# Mutations in a minibinder against rat von Ebner gland protein 2

The surface this binder covers on rat von Ebner gland protein 2 is built from β-strands and their connecting loops, with aromatic and aliphatic side chains lying among charged ones. All structures and binding outcomes described here come from computation rather than measurement.

Target sequence: QAFPTTEENQDVSGTWYLKAAAWDKEIPDKKFGSVSVTPMKIKTLEGGNLQVKFTVLISGRCQEMSTVLEKTDEPGKYTAYSGKQVVYSIPSAVEDHYIFYYEGKIHRHHFQIAKLVGRNPEINQEALEDFQNAVRAGGLNPDNIFIPKQSETCPLGSN

Starting binder, 92 residues: MEREKVEKFKEYLEKVLEMSDEEAQKVKEKFAEAIMSDEVDSDELDLAIEFGFVFIIDDGGELSHAPKSLEEFRKVIQVLYDLVKLYLEENK

Co-folded model of the target and the binder:
């Protein structure tokens, strides 16, 4: 393994709250006060692929977003969108937390995104500090971290 | 992002939402081509990715990927339209 251990017996299925996100683009200050995201739901499919679902609420309209992460031979490494995106599931030093790191190119836009997720809705300061260190080590700007609002306004598991 | 560009993009999205199935299918196919190619110039796709990527806590791919059906395409266009409207209302 070239990267810190992703253990082969990981089980990332279930509900995860998005705690923080960082990416390689500038985050506009206070642009979308009315956009909320529900907890992310991960289902491990037969064969080890992951189905990821969450819902976005925009101006009173709910839209379910769904994708499939395709397992590779490397534990904790997945691909999406016919190989255009690579995703790593990295256990945090803090129990019940993971860092999902996304890298890819769509059309002519290259992107890197890191997301800290946790099993509980409360923010864990140690996990956030671990995330900030990982963001810095990954070459992203740790001062460019967004902490989203959690929402239960759309039915969970709908559609 | 320049407000004038965003207002034109909003008008474009409105037109796409009002198109017939035949017309919308052609637009969907043009977007699919642009998503698969670095060489296809599409200001509309660039703005769609920017809005999906910058203003939603997502990688932008799900809003700008090649939708499998016309129904999925219209769903993506509707989300983009809602985001663009919200942006213009909150950034006067």
């Amino acid at each position: 393994q070239a990267f810190p251990t992703t253990e082969e017996n990981q089980d990332v299925s279930g509900t995860w709250y998005l705690k923080a996100a960082a990416w390689d683009k500038e985050i506009p200050d206070k642009k979308f006060g009315s956009v909320s995201v529900t907890p992310m739901k991960i289902k491990t499919l037969e064969g080890g692929n992951l189905q990821v679902k969450f819902t976005v609420l925009i101006s009173g309209r709910c839209q379910e977003m769904s994708t499939v992460l395709e397992k590779t031979d490397e534990p904790g490494k997945y691909t999406a969108y016919s190989g255009k995106q690579v995703v790593y599931s990295i256990p945090s030093a803090v129990e019940d937390h993971y860092i999902f790191y996304y890298e890819g190119k769509i059309h002519r836009h290259h992107f890197q995104i890191a997301k800290l997720v946790g099993r509980n809705p409360e923010i864990n300061q140690e996990a956030l500090e671990d995330f900030q260190n990982a963001v810095r080590a990954g070459g992203l700007n740790p001062d460019n971290i967004f902490i989203p609002k959690q929402s239960e306004t759309c039915p969970l598991g709908s559609n | 992002m320049e407000r004038e560009k965003v207002e034109k993009f909003k008008e474009y999205l409105e037109k796409v939402l009002e198109m017939s199935d035949e017309e919308a299918q052609k637009v969907k196919e043009k977007f699919a081509e642009a998503i698969m190619s670095d060489e296809v110039d599409s200001d509309e796709l660039d703005l769609a990715i920017e809005f999906g990527f910058v203003f939603i806590i997502d990688d932008g791919g799900e809003l700008s990927h090649a939708p499998k059906s016309l129904e999925e395409f219209r769903k993506v266009i509707q989300v983009l339209y809602d985001l663009v409207k919200l942006y213009l209302e909150e950034n006067k």

The binder meets this surface mainly through helices 3 and 4 and the loops on either side of helix 3. Each design is made from, and compared with, the best one so far, called the working design. Mutations are always in the binder.

## Design 1: leucine in place of Phe53, proline in place of Glu62

For this variant, we'd expect binding on par with the starting design's. On helix 3, Phe53 rests against the target's Trp23, Phe111 and Ile113; leucine keeps only Phe111 and adds His109. The loop proline loses most of the glutamate's contact with target Met65. The binder shifts and picks up contacts elsewhere, which may compensate. Neither mutation is kept.

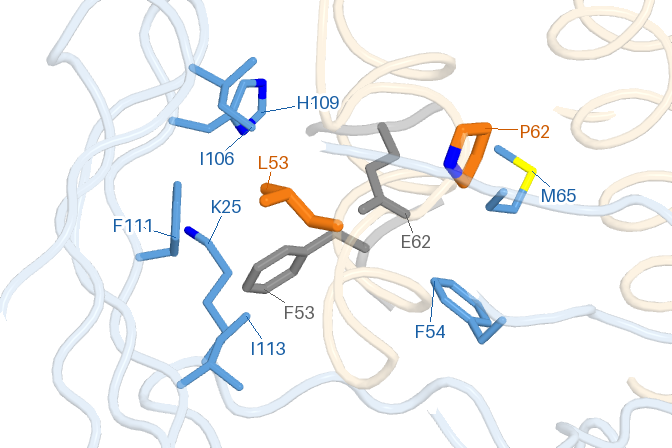
Leucine in place of Phe53 and proline in place of Glu62, with target Met65, His109 and Phe111; old side chains are gray, new ones orange and target residues blue. Each close-up shows one of several predicted models, with close polar atoms joined by dashes; some don't hold up in repeat predictions, and the text doesn't count them.

## Design 2: methionine in place of Gln78, isoleucine in place of Leu83

Swapped into the working design, these helix 4 mutations leave predicted binding about the same. Methionine lies against target Arg61 as glutamine does, and isoleucine covers target Phe32 and Ile58 as leucine does. The new side chains appear to do the same jobs, and neither is carried forward.

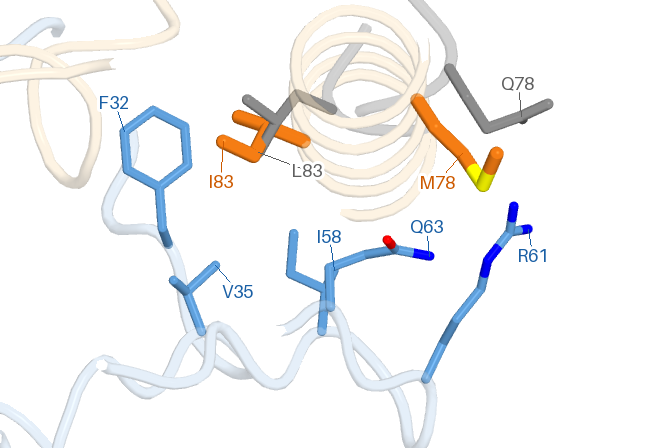
Methionine in place of Gln78 and isoleucine in place of Leu83, with target Phe32, Ile58 and Arg61.

## Design 3: tyrosine in place of Asp82, aspartate in place of Asn91

This pair is expected to weaken binding and is dropped. Asp82, on helix 4, touches target Ile58 and forms a salt bridge with Arg61, while the loop residue Asn91 only grazes target Lys31. The mutant cannot be placed reliably on the target, so its contacts offer no explanation. The bulk of tyrosine is one possible cause.

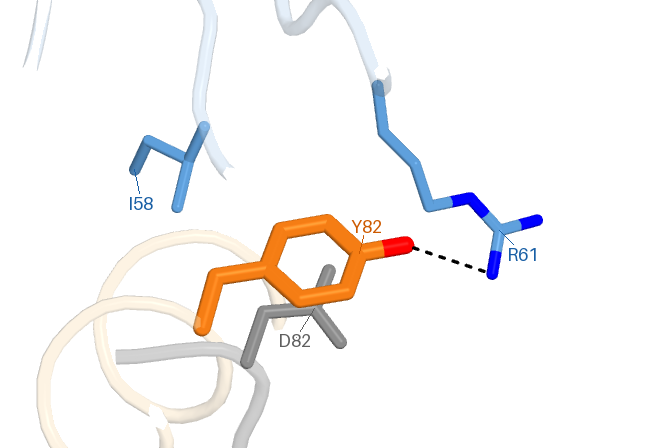
Tyrosine in place of Asp82, with target Ile58 and Arg61.

## Design 4: leucine in place of Ile49, valine in place of Phe53

Predicted affinity is essentially unaltered. On helix 3, leucine preserves the contacts with target Ile106 and His109, and valine still reaches target Trp23 and Ile113, though not Phe111. As in design 1, position 53 seems to manage without a ring. The working design stands.

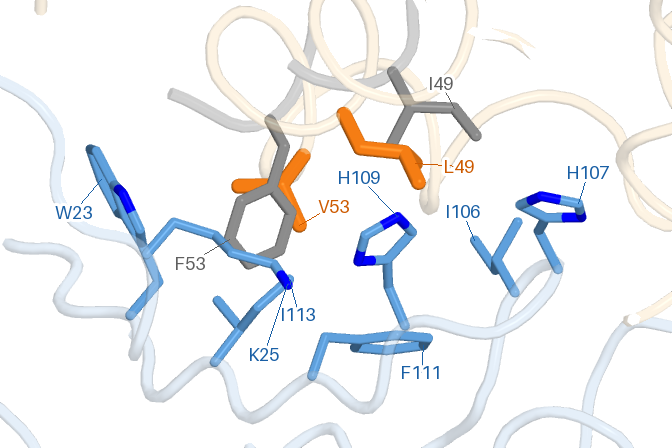
Leucine in place of Ile49 and valine in place of Phe53, with target Trp23, Ile106, His109 and Ile113.

## Design 5: asparagine in place of Ile49, tyrosine in place of Gln78

Here we'd expect binding comparable to the working design's. The polar asparagine keeps target His109 but loses Ile106, while tyrosine takes over the contact with target Arg61. A new backbone hydrogen bond from binder Asp58 to target Lys115 may offset the lost packing. Neither mutation is retained.

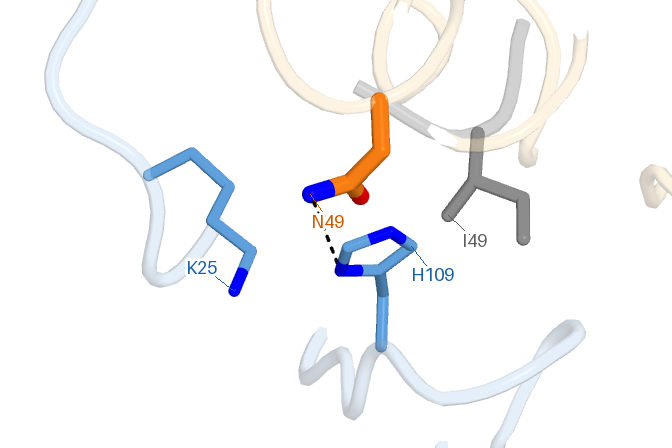
Asparagine in place of Ile49, with target Lys25 and His109 and the old binder overlaid on the new pose.

## Design 6: phenylalanine in place of Leu45, asparagine in place of Glu62

Introducing these mutations makes little difference to modelled binding. Phenylalanine on helix 3 leans on target His107 just as leucine does, and asparagine gives up target Met65 without finding a lasting partner. The binder shifts, bringing its Asp38 against target Arg108. Both mutations are set aside.

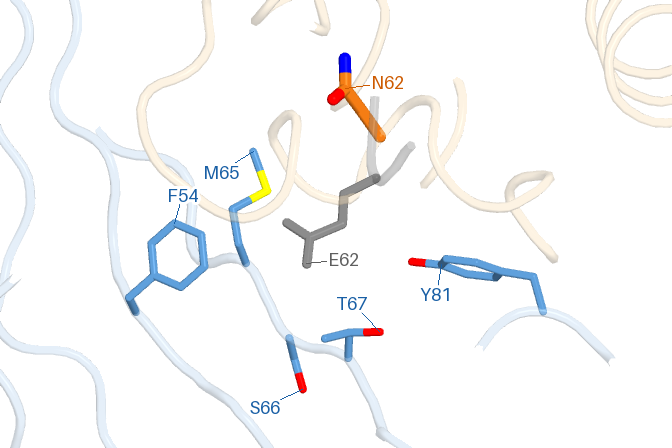
Asparagine in place of Glu62, with target Phe54, Met65 and Tyr81.

## Design 7: serine in place of Asp82, alanine in place of Leu86

Shortening these helix 4 side chains is expected to leave binding as is. Serine loses the salt bridge to target Arg61, and alanine keeps target Phe32 but not Ser34. Binder Glu90 settles against target Phe32 and Gly33, perhaps compensating. The salt bridge thus looks dispensable, and its loss alone is unlikely to explain design 3. The pair is not kept.

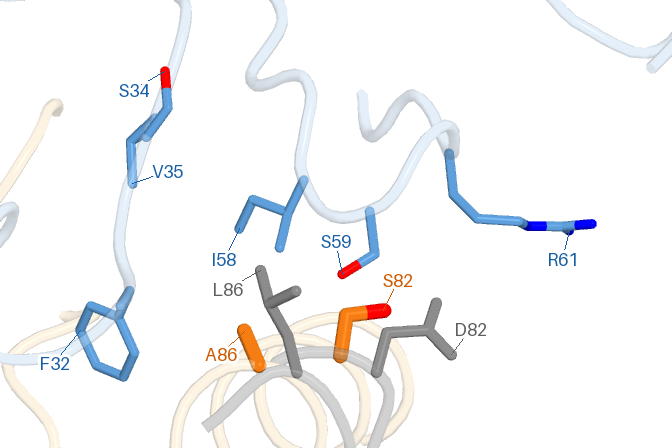
Serine in place of Asp82 and alanine in place of Leu86, with target Phe32, Ser34, Ile58 and Arg61.

## Design 8: tyrosine in place of Gly61

Computed affinity stays about level. Despite its size, the tyrosine only brushes target Tyr81 from this loop position, as glycine does. Nearby, binder Asp59 gains hydrogen bonds to target Tyr81 and Tyr102, while binder Tyr87 leaves target Phe32. The working design keeps its glycine.

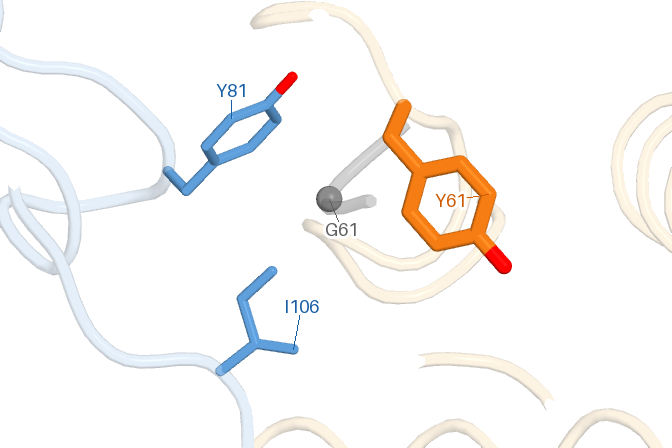
Tyrosine in place of Gly61, with target Tyr81 and Ile106.

## Design 9: threonine in place of Ser37

For this variant, we'd expect binding to match the working design's. Either loop residue hydrogen-bonds to target His107 through its backbone, which probably explains why an extra side-chain methyl matters little. Serine stays.

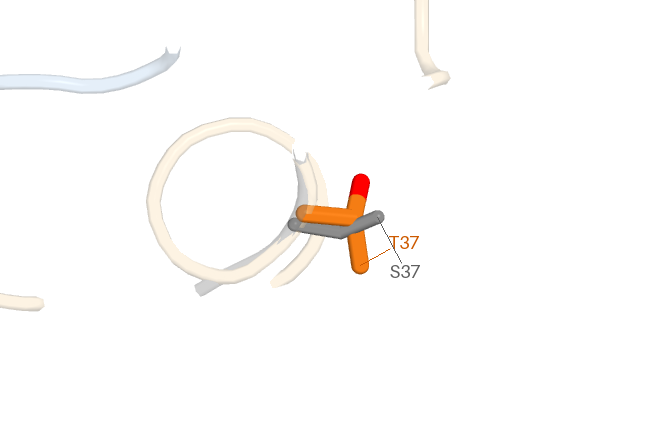
Threonine in place of Ser37, with no target residue near enough to be drawn.

## Design 10: methionine in place of Ile49, threonine in place of Asp59

Together, these helix 3 mutations boost predicted binding, and both enter the working design. Methionine touches the same target residues as isoleucine, Ile106 and His109. Position 59 trades glancing contacts with target Tyr81, Gln85 and Tyr102 for an equally faint one with Met65, and binder Ser64 comes to rest on target Tyr81. Shedding a poorly paired charge may help, but the contacts do not clearly explain the gain.

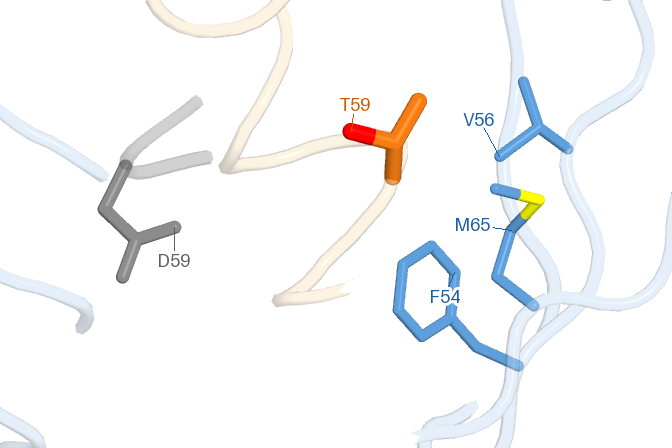
Threonine in place of Asp59, with target Phe54, Val56 and Met65 and the old binder overlaid on the new pose.

## Design 11: isoleucine in place of Met49, aspartate in place of Ser64

This pair is expected to improve binding and is carried forward. The restored isoleucine reaches target His107 as well as Ile106 and His109. In the loop, aspartate stays against target Tyr81 but lacks serine's backbone hydrogen bond to it. Elsewhere, binder Ile35 gains target Ile106, and binder Phe55 gains target Phe54 and Ile58. This broader hydrophobic packing may be the benefit, though neither mutation can be credited alone.

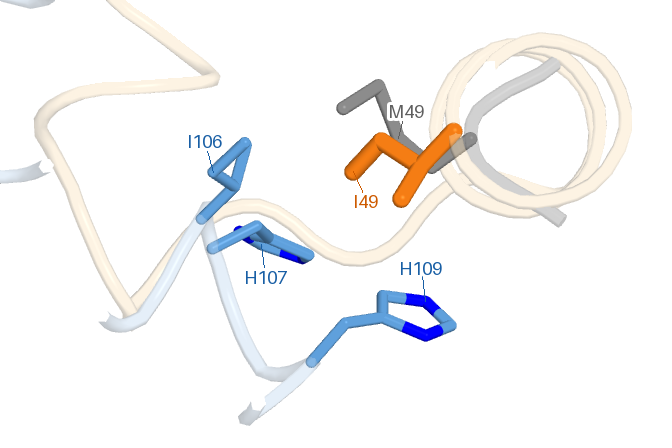
Isoleucine in place of Met49, with target Ile106, His107 and His109.

## Design 12: tryptophan in place of Phe55, valine in place of Ile57

Predicted affinity is compromised, so both helix 3 mutations are dropped. Phe55 sits on the target's Phe54, Val56 and Ile58, whereas tryptophan lies against Ala21, Trp23 and Phe146 in a shifted pose. Valine loses isoleucine's hold on target Trp23 and Ile27 and only skims Phe54 and Met65. Both replacements are hydrophobic, which suggests a problem of shape.

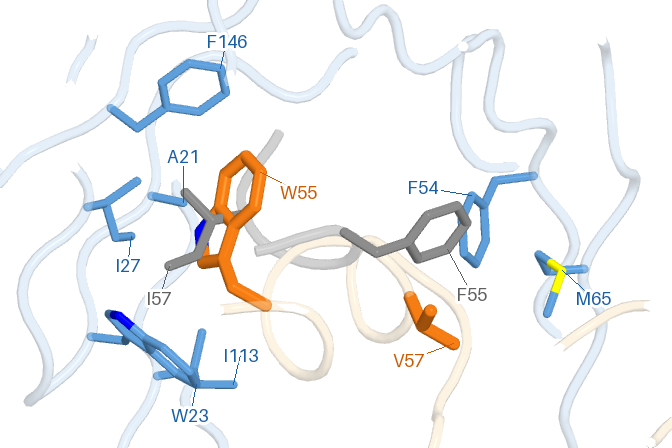
Tryptophan in place of Phe55 and valine in place of Ile57, with target Trp23, Ile27, Phe54 and Phe146 and the old binder overlaid on the new pose.

## Design 13: tyrosine in place of Gly61

In this background, we'd expect binding stronger than the working design's, and the tyrosine is kept. Glycine offers just a backbone hydrogen bond to target Lys115. Tyrosine nestles among the target's Leu18, Val37, Met40 and Phe54, and hydrogen-bonds to Gln150 and the backbone of Thr38 and Met40. A hydrophobic pocket with polar partners suits a ring tipped with a hydroxyl.

The same mutation is neutral in design 8, which lacks only Thr59 and Asp64. One or both of those binder residues probably help position the loop so that the ring reaches the pocket.

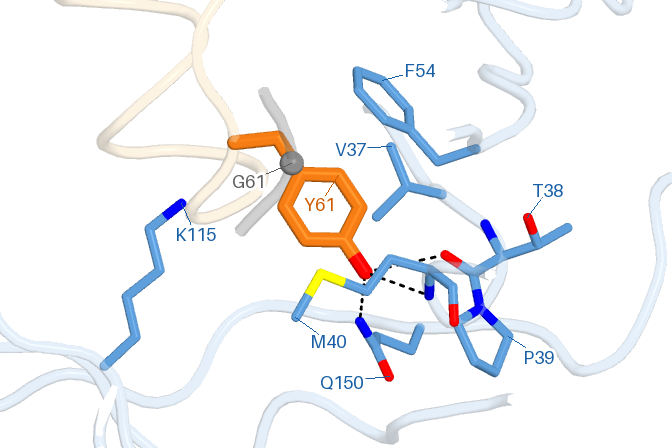
Tyrosine in place of Gly61, with target Val37, Thr38, Met40, Phe54 and Gln150.

## Design 14: glutamine in place of Tyr87, arginine in place of Glu90

Placed in the working design, these mutations do not appreciably alter computed binding. The original helix 4 residues hover at the edge of the target loop from Lys30 to Ser34, and both replacements lie against its Phe32. Such peripheral contact from flexible polar side chains seems to add little, and neither is kept.

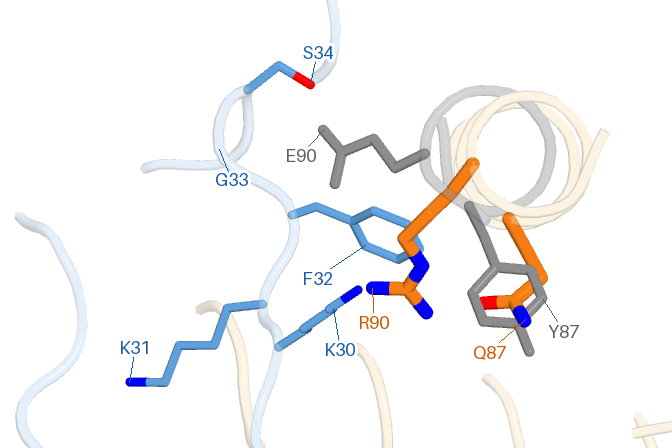
Glutamine in place of Tyr87 and arginine in place of Glu90, with target Lys30 through Ser34.

## Design 15: phenylalanine in place of Leu63

This loop mutation is expected to weaken binding, so leucine stays. Leucine scarcely reaches target Met65 and Tyr81, whereas phenylalanine presses on Met65 and makes a backbone hydrogen bond to Tyr81. However, binder Lys75 loses its contacts with target Glu64 and Met65, and binder Met36 loses Tyr81. The ring appears to gain its contacts at the expense of other residues.

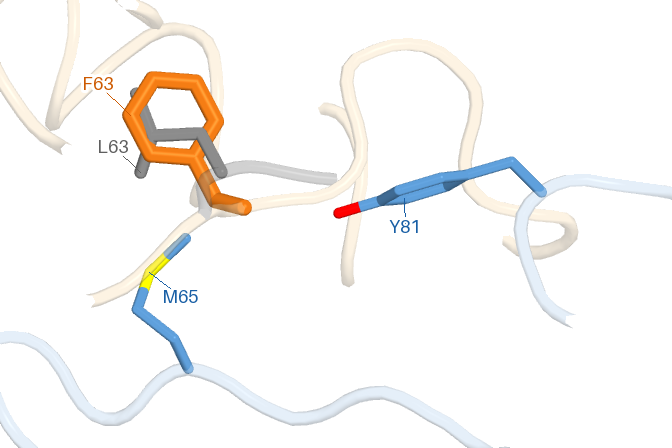
Phenylalanine in place of Leu63, with target Met65 and Tyr81.

## Design 16: histidine in place of Lys75, proline in place of Glu90

Modelled affinity falls, and this helix 4 pair is discarded. Lys75 stretches along target Gln63 and Met65 and hydrogen-bonds to the backbone of Glu64; the shorter histidine engages only Gln63. Proline loses the faint contacts of Glu90 and may disturb the helix. Binder Tyr61 also loses its hydrogen bonds to the target backbone. Either mutation could be responsible.

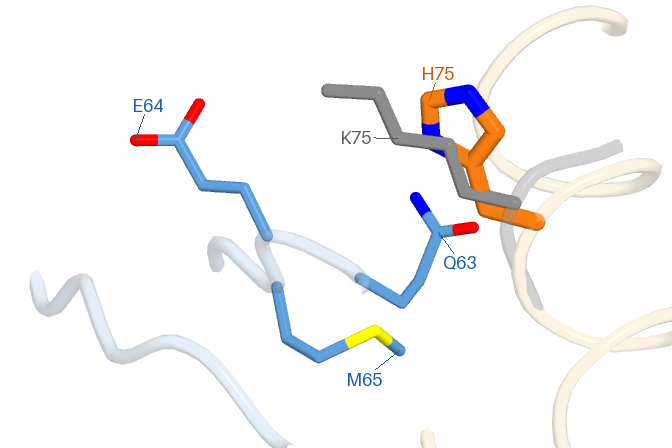
Histidine in place of Lys75, with target Gln63, Glu64 and Met65.

## Design 17: arginine in place of Val54, aspartate in place of Ile57

For this variant, we'd expect tighter binding than the working design's, and both helix 3 mutations are adopted. Val54 touches target Phe32, whereas arginine lies along Ile27 and forms a salt bridge with Asp29. Aspartate gives up isoleucine's contacts with target Pro28 and Phe146 but keeps Trp23 and Ile27. It adds a hydrogen bond to Trp23, plus a salt bridge and a backbone hydrogen bond to target Lys31. The pair plausibly succeeds by complementing both charges on this target loop.

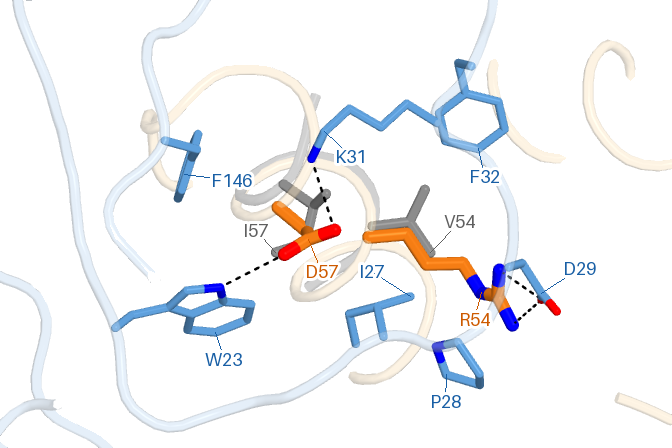
Arginine in place of Val54 and aspartate in place of Ile57, with target Trp23, Ile27, Asp29 and Lys31.

## Design 18: serine in place of Glu72, asparagine in place of Val79

Swapped into the working design, these helix 4 mutations severely impair predicted binding and are rejected. Glu72 lies over target Met65 and Ser66 and hydrogen-bonds to the latter's backbone, while serine makes no lasting contact. Val79 covers target Gln63 and Met65, but asparagine keeps only Gln63. Both mutations withdraw packing from the hydrophobic Met65, which, with the lost hydrogen bond, may explain the large drop.

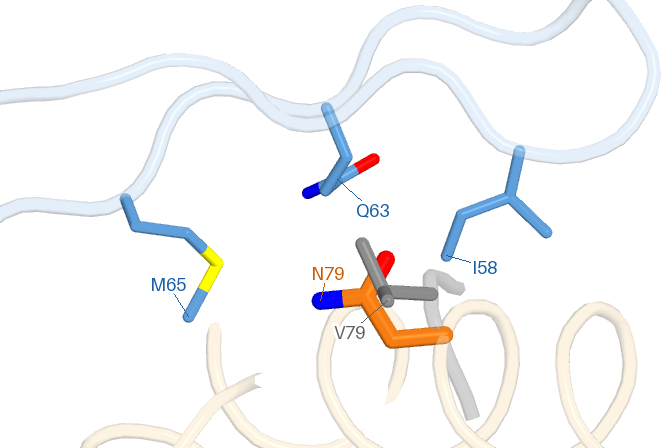
Asparagine in place of Val79, with target Ile58, Gln63 and Met65.

## The overall best design

Design 17 ranks highest and is predicted to bind far better than the start, with a confidently modelled interface. It differs from the start by Arg54, Asp57, Thr59, Tyr61 and Asp64.

Final sequence: MEREKVEKFKEYLEKVLEMSDEEAQKVKEKFAEAIMSDEVDSDELDLAIEFGFRFIDDTGYELDHAPKSLEEFRKVIQVLYDLVKLYLEENK

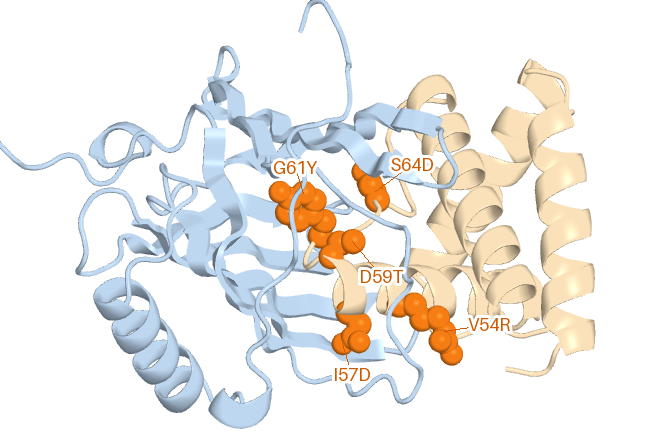
The whole final complex, with the target pale blue, the binder pale orange and the side chains that differ from the start as orange spheres.

## What this target wants from a binder

The predictions favor tyrosine at binder position 61, filling the target pocket around Leu18, Val37, Met40 and Phe54, in the company of binder Thr59 and Asp64. On helix 3, they favor arginine at 54 together with aspartate at 57, facing target Asp29 and Lys31, and retaining phenylalanine at 55 against target Phe54 and Val56. On helix 4, they favor long side chains that reach the target backbone, Glu72 and Lys75, alongside the hydrophobic Val79. All three cover target Met65.

Binder positions 37, 45, 49, 53, 78 and 83 appear more forgiving, as does the salt bridge from position 82. The predictions argue against added bulk at 63 and against uncovering target Met65. They also disfavor tryptophan at 55 with valine at 57, histidine at 75 with proline at 90, and tyrosine at 82 with aspartate at 91, each tested only as a pair.